Biochemist: The target is the propeptide of Tk-subtilisin, from Thermococcus kodakarensis.

Target sequence: GEQNTIRVIVSVDKAKFNPHEVLGIGGHIVYQFKLIPAVVVDVPANAVGKLKKMPGVEKVEFDHQAVLP

Starting nanobody, numbered sequentially along the chain: QVQLVESGGGLVQAGGSLRLSCAASGSTFKLDLMGWYRQAPGKQRDFLAVIFLSGSPLYADSVKGRFTISRDNAKNTAYLQMNSLKVEDTAVYYCAADTYRHGGRYYWGQGTQVTVSS

Predicted starting complex, target first:
């Protein structure tokens, strides 16, 4: 099947990052970590480039579940 | 309820190494985020490192190159390898965890003392 939405972990500068901007690229906030300045976001796969360029976004990485040994 | 228990703290001479462990219990699921913080007397709790379930780590600049975080997902345990220890690394070291896939809760351990002597 075709994958249209991906889940990513986004490290942010909270002073600059506006979570409402995620909606503007077709995504949404899944979770906001309390322990680190980062959010879990679902976005269309073709919007990852736009997400990386948003003000306040410092790092974007896939939210992979590790395979157990 | 998830409980975090740190171990591996103690007294070490400057330049030495210690390995801290944080074992999670009371959970049948994997913790999405595990991390280490420290607090010296009279100071605020400082971030050191976190590791995601994927194995991807993030470090504070102050400990990059000296500290390494890792995890064993089968044991639901995180580790902090601390090398080239300095007197200023003296603190209580706390484990923390977050379960965003399972209720979105976060947890702190009770802490383990690390004392670095010159």
């Amino acid at each position: 099947g075709e994958q249209n939405t991906i889940r990513v972990i986004v490290s942010v500068d909270k002073a600059k990052f506006n979570p409402h901007e995620v909606l503007g690229i077709g995504g949404h906030i899944v979770y906001q970590f309390k322990l680190i300045p980062a959010v879990v976001v679902d976005v269309p796969a073709n919007a990852v480039g736009k997400l990386k360029k948003m003000p306040g976004v410092e790092k974007v990485e896939f939210d992979h579940q590790a395979v157990l040994p | 309820q998830v409980q975090l228990v740190e171990s591996g703290g103690g007294l070490v001479q400057a330049g030495g190494s210690l390995r801290l462990s944080c074992a999670a219990s009371g959970s049948t699921f994997k913790l999405d985020l595990m991390g280490w913080y420290r607090q010296a007397p009279g100071k605020q709790r400082d971030f050191l490192a976190v590791i995601f379930l994927s194995g991807s780590p993030l470090y504070a600049d102050s400990v990059k190159g000296r500290f390494t975080i890792s995890r064993d997902n089968a044991k639901n345990t995180a580790y902090l390898q601390m090398n080239s220890l300095k007197v200023e690394d003296t603190a209580v070291y706390y484990c923390a965890a977050d379960t965003y896939r399972h209720g979105g809760r976060y947890y702190w351990g009770q802490g383990t003392q690390v004392t670095v002597s010159s």

Structural biologist: All the structures and outcomes here are model predictions, with no experimental testing behind them.

Biochemist: The first round combines L33F in the nanobody's CDR1 with F52L and L58W in CDR2. What happens?

Structural biologist: Predicted affinity decreases, so the starting design remains the current lead. The new rings at 33 and 58 add packing, but L52 touches only target E61, whereas F52 rests against target I9, F33 and I36. Leaving that hydrophobic patch may be the cost, though the edits can't be separated.

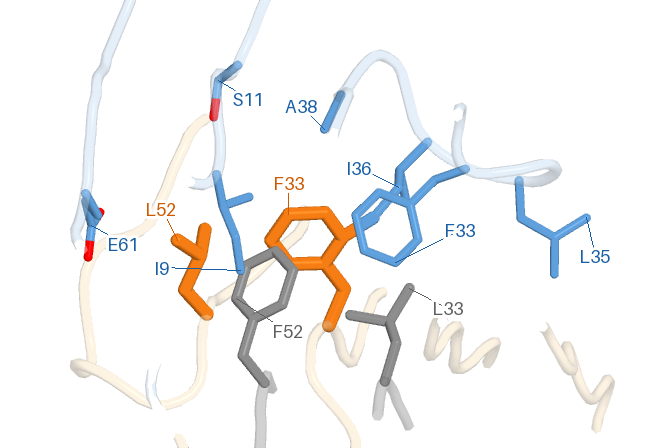
L33F and F52L near target I9, F33, I36 and E61, with old side chains gray, new ones orange and target residues blue. Each close-up shows one of several predicted models, with close polar atoms joined by dashes; the description keeps to bonds found in a majority of the models.

Biochemist: What about D98S, R101L and G104I in CDR3?

Structural biologist: They are predicted to impair binding severely, and no reliable pose emerges. In the current lead, D98 and the G104 backbone hydrogen-bond to target Y31, while R101 forms a salt bridge with target D63. Changing these polar anchors together probably unseats the loop.

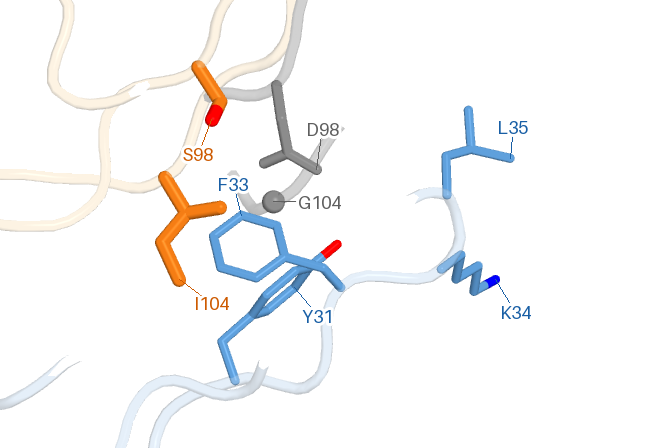
D98S and G104I beside target Y31, F33, K34 and L35.

Biochemist: And L33I with S54I and S56K in CDR2?

Structural biologist: Predicted affinity decreases. I33 keeps leucine's contacts and I54 gains some, but K56 gives up serine's hydrogen bond to target E61. Nanobody F52 also leaves target F33, and R101 loses its salt bridge. Those losses plausibly outweigh the gains.

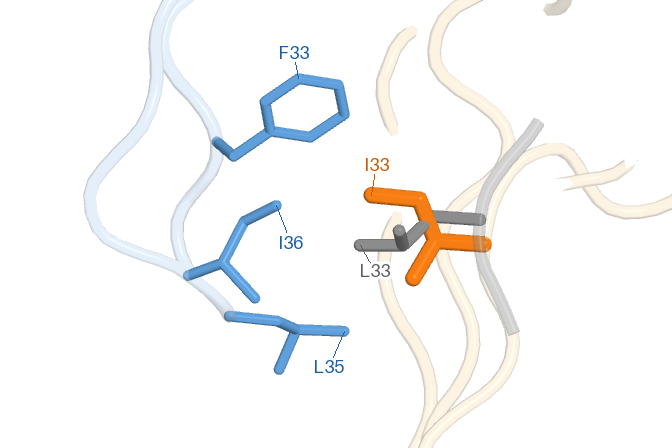
L33I next to target F33, L35 and I36.

Biochemist: How does Y106E in CDR3 do alone?

Structural biologist: Predicted affinity is essentially unchanged, and the edit isn't kept. Glutamate lies against target K34 and L35 just as tyrosine does, suggesting that the ring is dispensable.

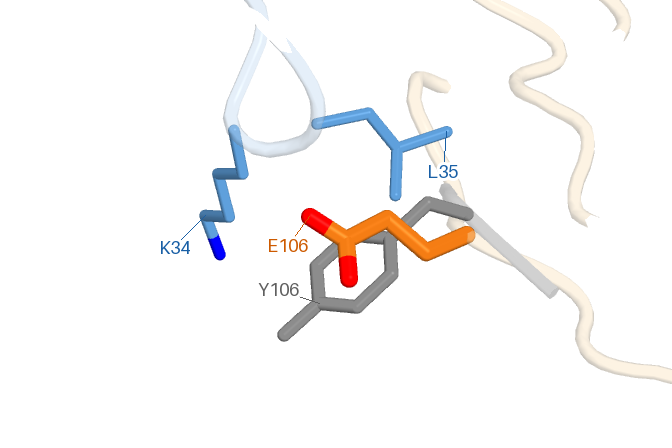
Y106E alongside target K34 and L35.

Biochemist: Suppose we take L33M, F52Y and S54T.

Structural biologist: That set is predicted to impair binding. M33 adds target L35 and Y52 adds target E61, both retaining their old partners. T54 only grazes target H64, where serine packs, and nanobody A96 loses target L35. These small shifts don't clearly explain the decline.

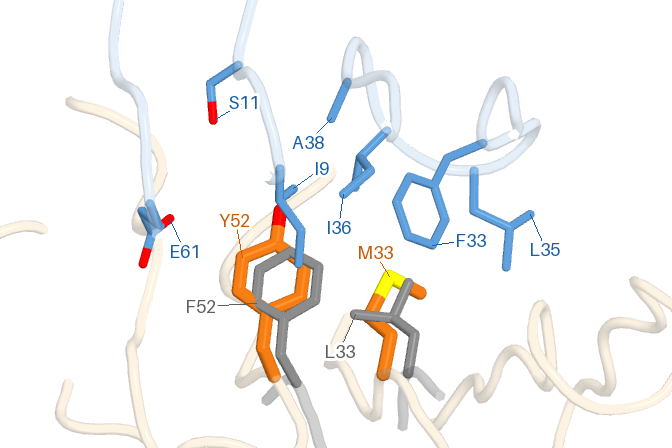
F52Y and L33M among target I9, F33, L35, I36 and E61.

Biochemist: Next, L53S and S54E in CDR2, plus A96P in CDR3?

Structural biologist: Here predicted affinity decreases. P96 still meets target L35, but S53 loses leucine's packing against target Q65. E54 trades contact with target H64 for a place near target D63, where the two negative charges probably repel.

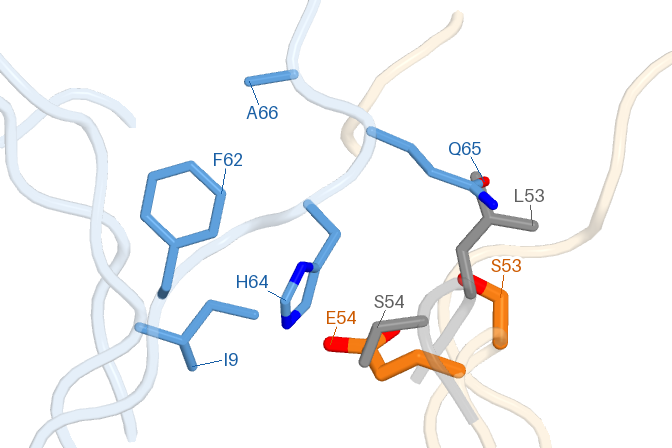
S54E and L53S near target F62, H64 and Q65.

Biochemist: What do A97F, Y100I and G104Y do to CDR3?

Structural biologist: Predicted affinity decreases sharply, and the complex can't be placed with confidence. The current lead's Y100 sits against target Y31, F33 and V40 and hydrogen-bonds to target D63. Removing its ring while adding bulk at two small positions may spoil the loop's fit.

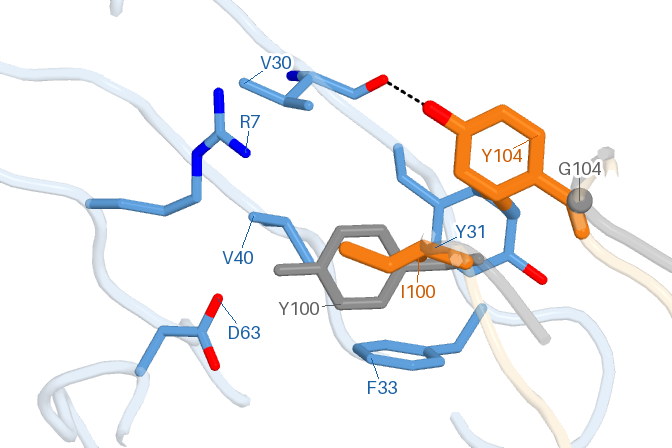
Y100I and G104Y with target Y31, F33, V40 and D63.

Biochemist: Then S56R, Y100A and R101Y?

Structural biologist: Together they are predicted to impair binding. A100 retains only target Y31. Y101 takes over some of the old tyrosine's contacts, but offers target D63 a hydrogen bond in place of a salt bridge. R56 pairs with target E61, yet approaches the positive target K59. Any of these trades could contribute.

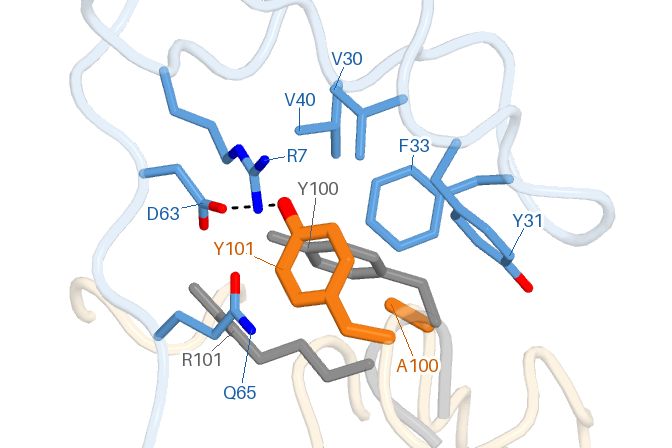
Y100A and R101Y facing target R7, Y31, V40 and D63.

Biochemist: What comes of D98E in CDR3?

Structural biologist: Predicted affinity increases, and this variant becomes the current lead. Glutamate keeps aspartate's hydrogen bond to target Y31 and its packing on target Y31 and F33. It also packs against target K34 and L35 and hydrogen-bonds to their backbone. The extra methylene apparently lets the carboxylate reach that loop, more than offsetting the loss of nanobody G104's bond to target Y31.

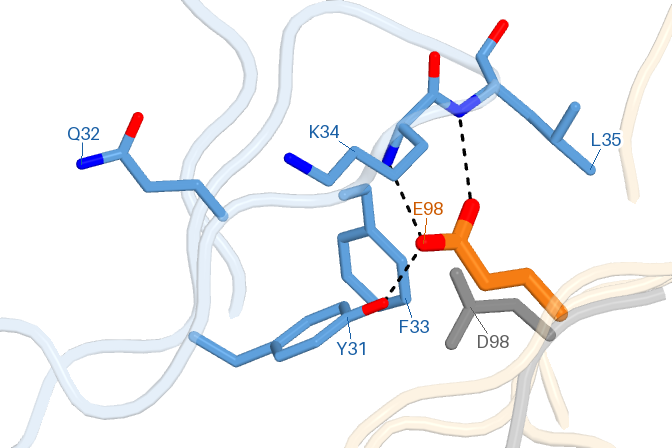
D98E beside target Y31, F33, K34 and L35.

Biochemist: On that background, how about Y100W, G104A and Y106I?

Structural biologist: They are predicted to improve binding, and all three join the current lead. W100 gives up tyrosine's hydrogen bond to target D63, but extends its packing from target Y31 and V40 to R7, V30 and F33. A104 settles against target Y31, which glycine only brushes, and I106 keeps target K34 and L35. Broader nonpolar coverage is a likely reason, though no single edit can take the credit.

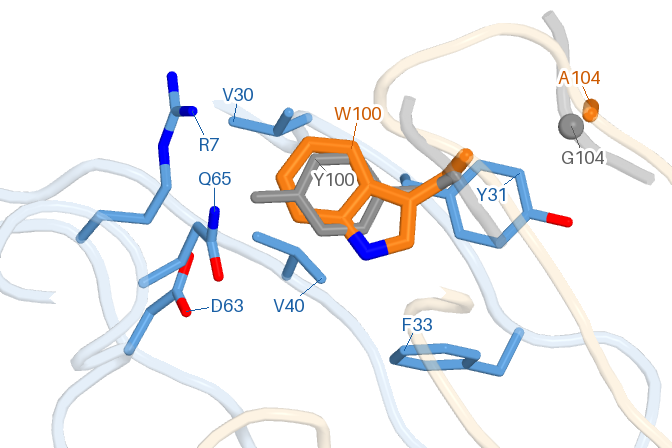
Y100W and G104A with target R7, V30, Y31, F33 and V40.

Biochemist: What if that isoleucine changes, with I106D?

Structural biologist: The edit is predicted to impair binding. Aspartate keeps target L35 but loses target K34, despite its opposite charge. Since glutamate was tolerated in the starting design, too little nonpolar surface seems a likelier cause than charge alone.

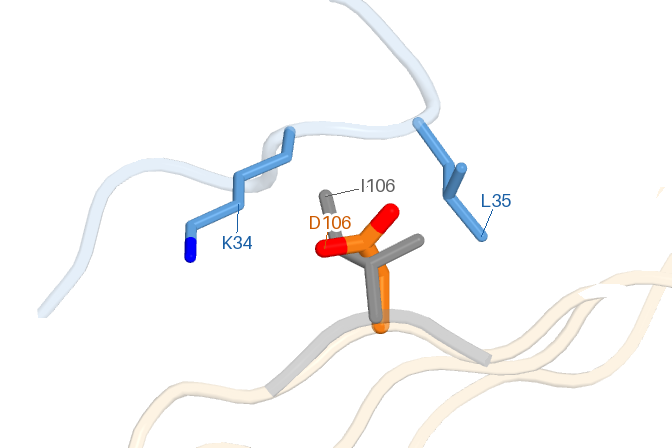
I106D near target K34 and L35.

Biochemist: And R101G on its own?

Structural biologist: Predicted affinity decreases steeply. Arginine's salt bridge to target D63 and its packing on target Q65 both vanish, and glycine supplies nothing in return. It may also make CDR3 more flexible.

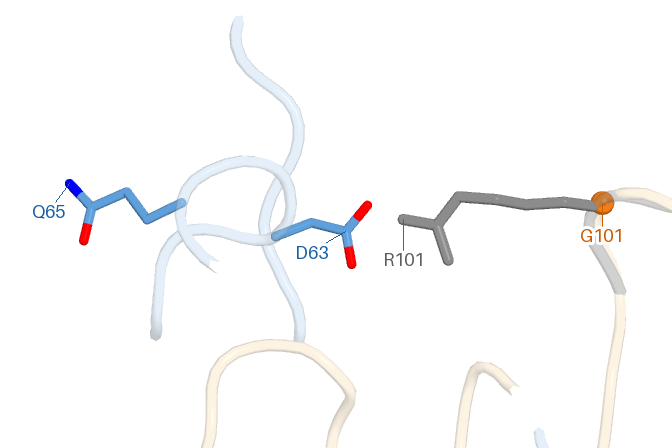
R101G opposite target D63 and Q65.

Biochemist: How do S56H, A97I and A104Y fare?

Structural biologist: They are predicted to impair binding greatly. H56 keeps the hydrogen bond to target E61, I97 skims target L35 like alanine, and Y104 still meets target Y31. The contacts don't explain the drop, though added bulk might strain CDR3.

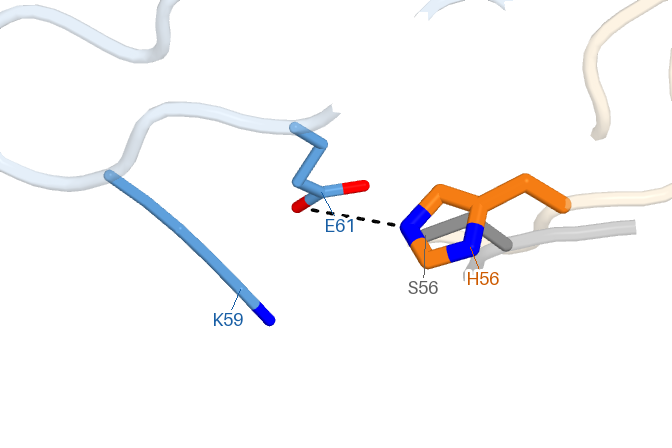
S56H beside target K59 and E61.

Biochemist: What does S56R do by itself?

Structural biologist: Predicted affinity decreases. Arginine replaces serine's hydrogen bond to target E61 with a salt bridge, but also lies against target K59. That neighbouring positive charge, or the cost of immobilising a long side chain, may outweigh the pairing.

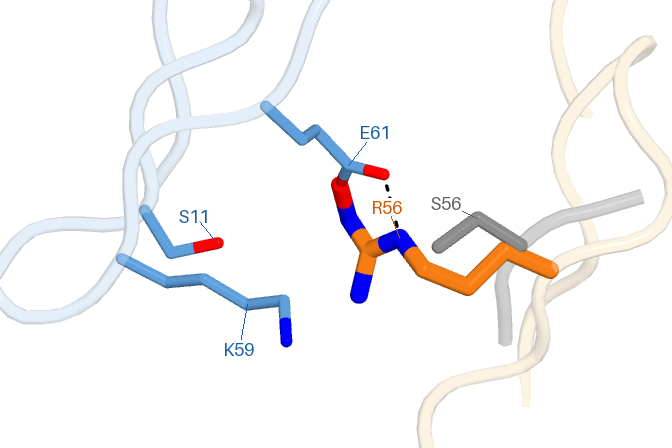
S56R near target S11, K59 and E61.

Biochemist: Consider V50M and L58E in CDR2, with I106T.

Structural biologist: The combination is predicted to impair binding. M50 adds target L35 to valine's contact with target I36, and T106 keeps isoleucine's partners. Where leucine makes only glancing contact, E58 hydrogen-bonds to target S11 and pairs with target K59. These apparent gains leave the result unexplained.

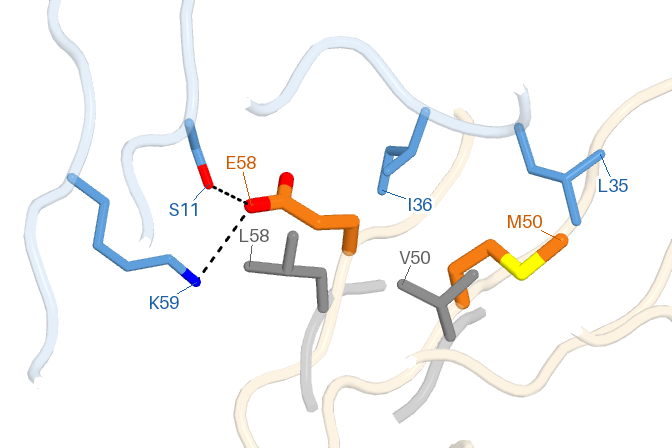
L58E and V50M with target S11, L35, I36 and K59.

Biochemist: And L33T, L53I and S54R?

Structural biologist: Again, predicted affinity decreases. T33 holds target F33 but loses target I36. I53 moves from target Q65 to H64, which R54 also contacts. A smaller, polar residue at 33 may cover the hydrophobic patch poorly, but that edit isn't isolated.

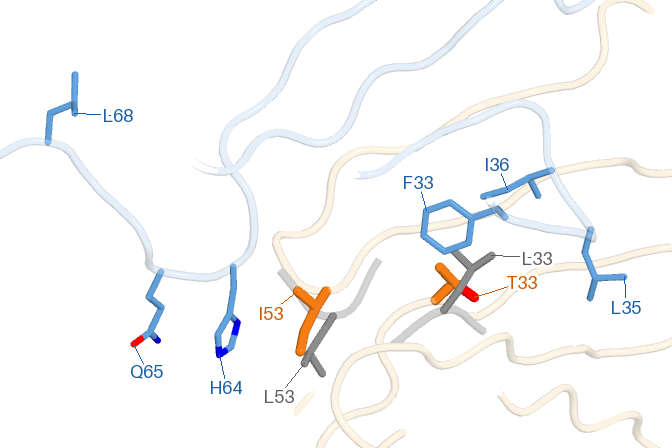
L33T and L53I near target F33, I36, H64 and Q65.

Biochemist: Does S54G alone make a difference?

Structural biologist: Predicted affinity stays about level, so the current lead keeps serine. Either residue merely grazes target H64, suggesting that the hydroxyl contributes little.

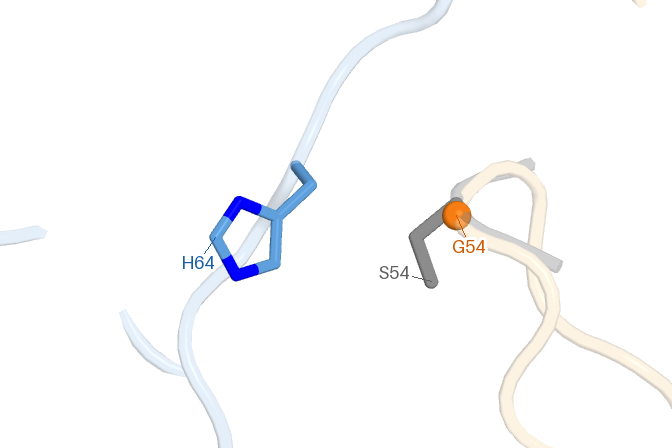
S54G next to target H64.

Biochemist: What about R101M?

Structural biologist: It is predicted to impair binding, though less than glycine. Methionine is long but uncharged, and maintains neither the salt bridge to target D63 nor the packing on target Q65. Length alone apparently can't replace arginine's charged tip.

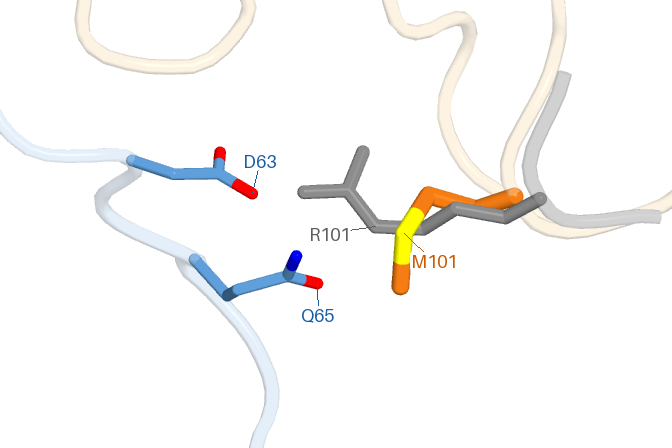
R101M facing target D63 and Q65.

Biochemist: And L58F, E98Y and A104Y together?

Structural biologist: Predicted affinity decreases markedly, with no trustworthy pose. L58 has little contact to lose, but the edits remove E98's carboxylate, which anchors the target's K34–L35 backbone, and put a ring where A104 fits against target Y31. Lost bonds and crowding are both plausible causes.

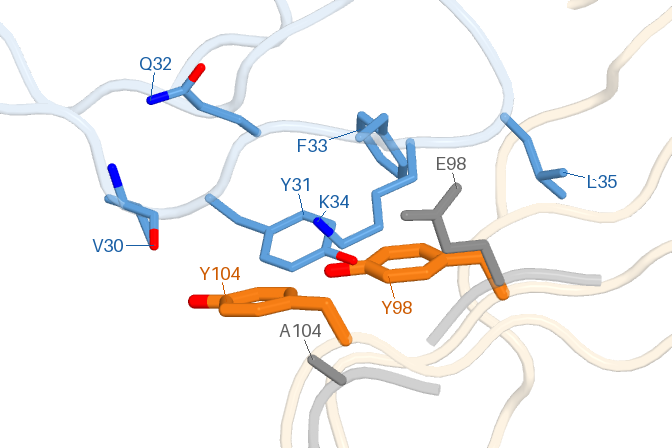
E98Y and A104Y, laid onto the earlier design's pose, with target Y31, F33, K34 and L35.

Biochemist: Which design comes out best overall?

Structural biologist: The one carrying D98E, Y100W, G104A and Y106I, all in CDR3. Its predicted affinity is far higher than the starting design's, and its interface is modelled confidently.

Final sequence: QVQLVESGGGLVQAGGSLRLSCAASGSTFKLDLMGWYRQAPGKQRDFLAVIFLSGSPLYADSVKGRFTISRDNAKNTAYLQMNSLKVEDTAVYYCAAETWRHGARIYWGQGTQVTVSS

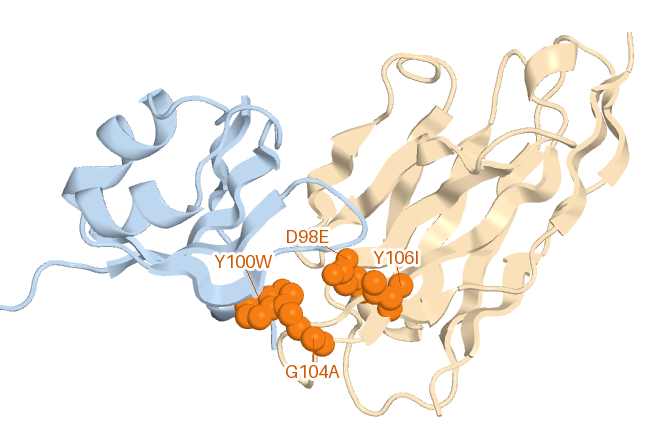
The whole final complex, with the target pale blue, the nanobody pale orange and side chains that differ from the start as orange spheres.

Biochemist: So what does this target want from a binder?

Structural biologist: The predictions favor nonpolar coverage of its Y31–I36 stretch, secured by well-placed polar groups. The clearest evidence is for glutamate at nanobody 98, reaching the target's K34–L35 backbone, and arginine at 101, pairing with target D63. Supported only as a group are tryptophan at 100, spanning the target's R7, V30, Y31, F33 and V40, alanine at 104 and isoleucine at 106.

Around those, the favored design keeps hydrophobic L33, V50 and F52 over target I36, L53 against target Q65, and a small serine at 56 bonding to target E61. Framework Y37 and W108 hold target L35.

The predictions argue against losing the charge at 101, aspartate at 106 and arginine at 56. Bulky residues at 97 or 104 and an acid at 54 also look unfavorable, though they appear only in combinations. Extra contacts, even salt bridges, don't by themselves ensure higher predicted affinity.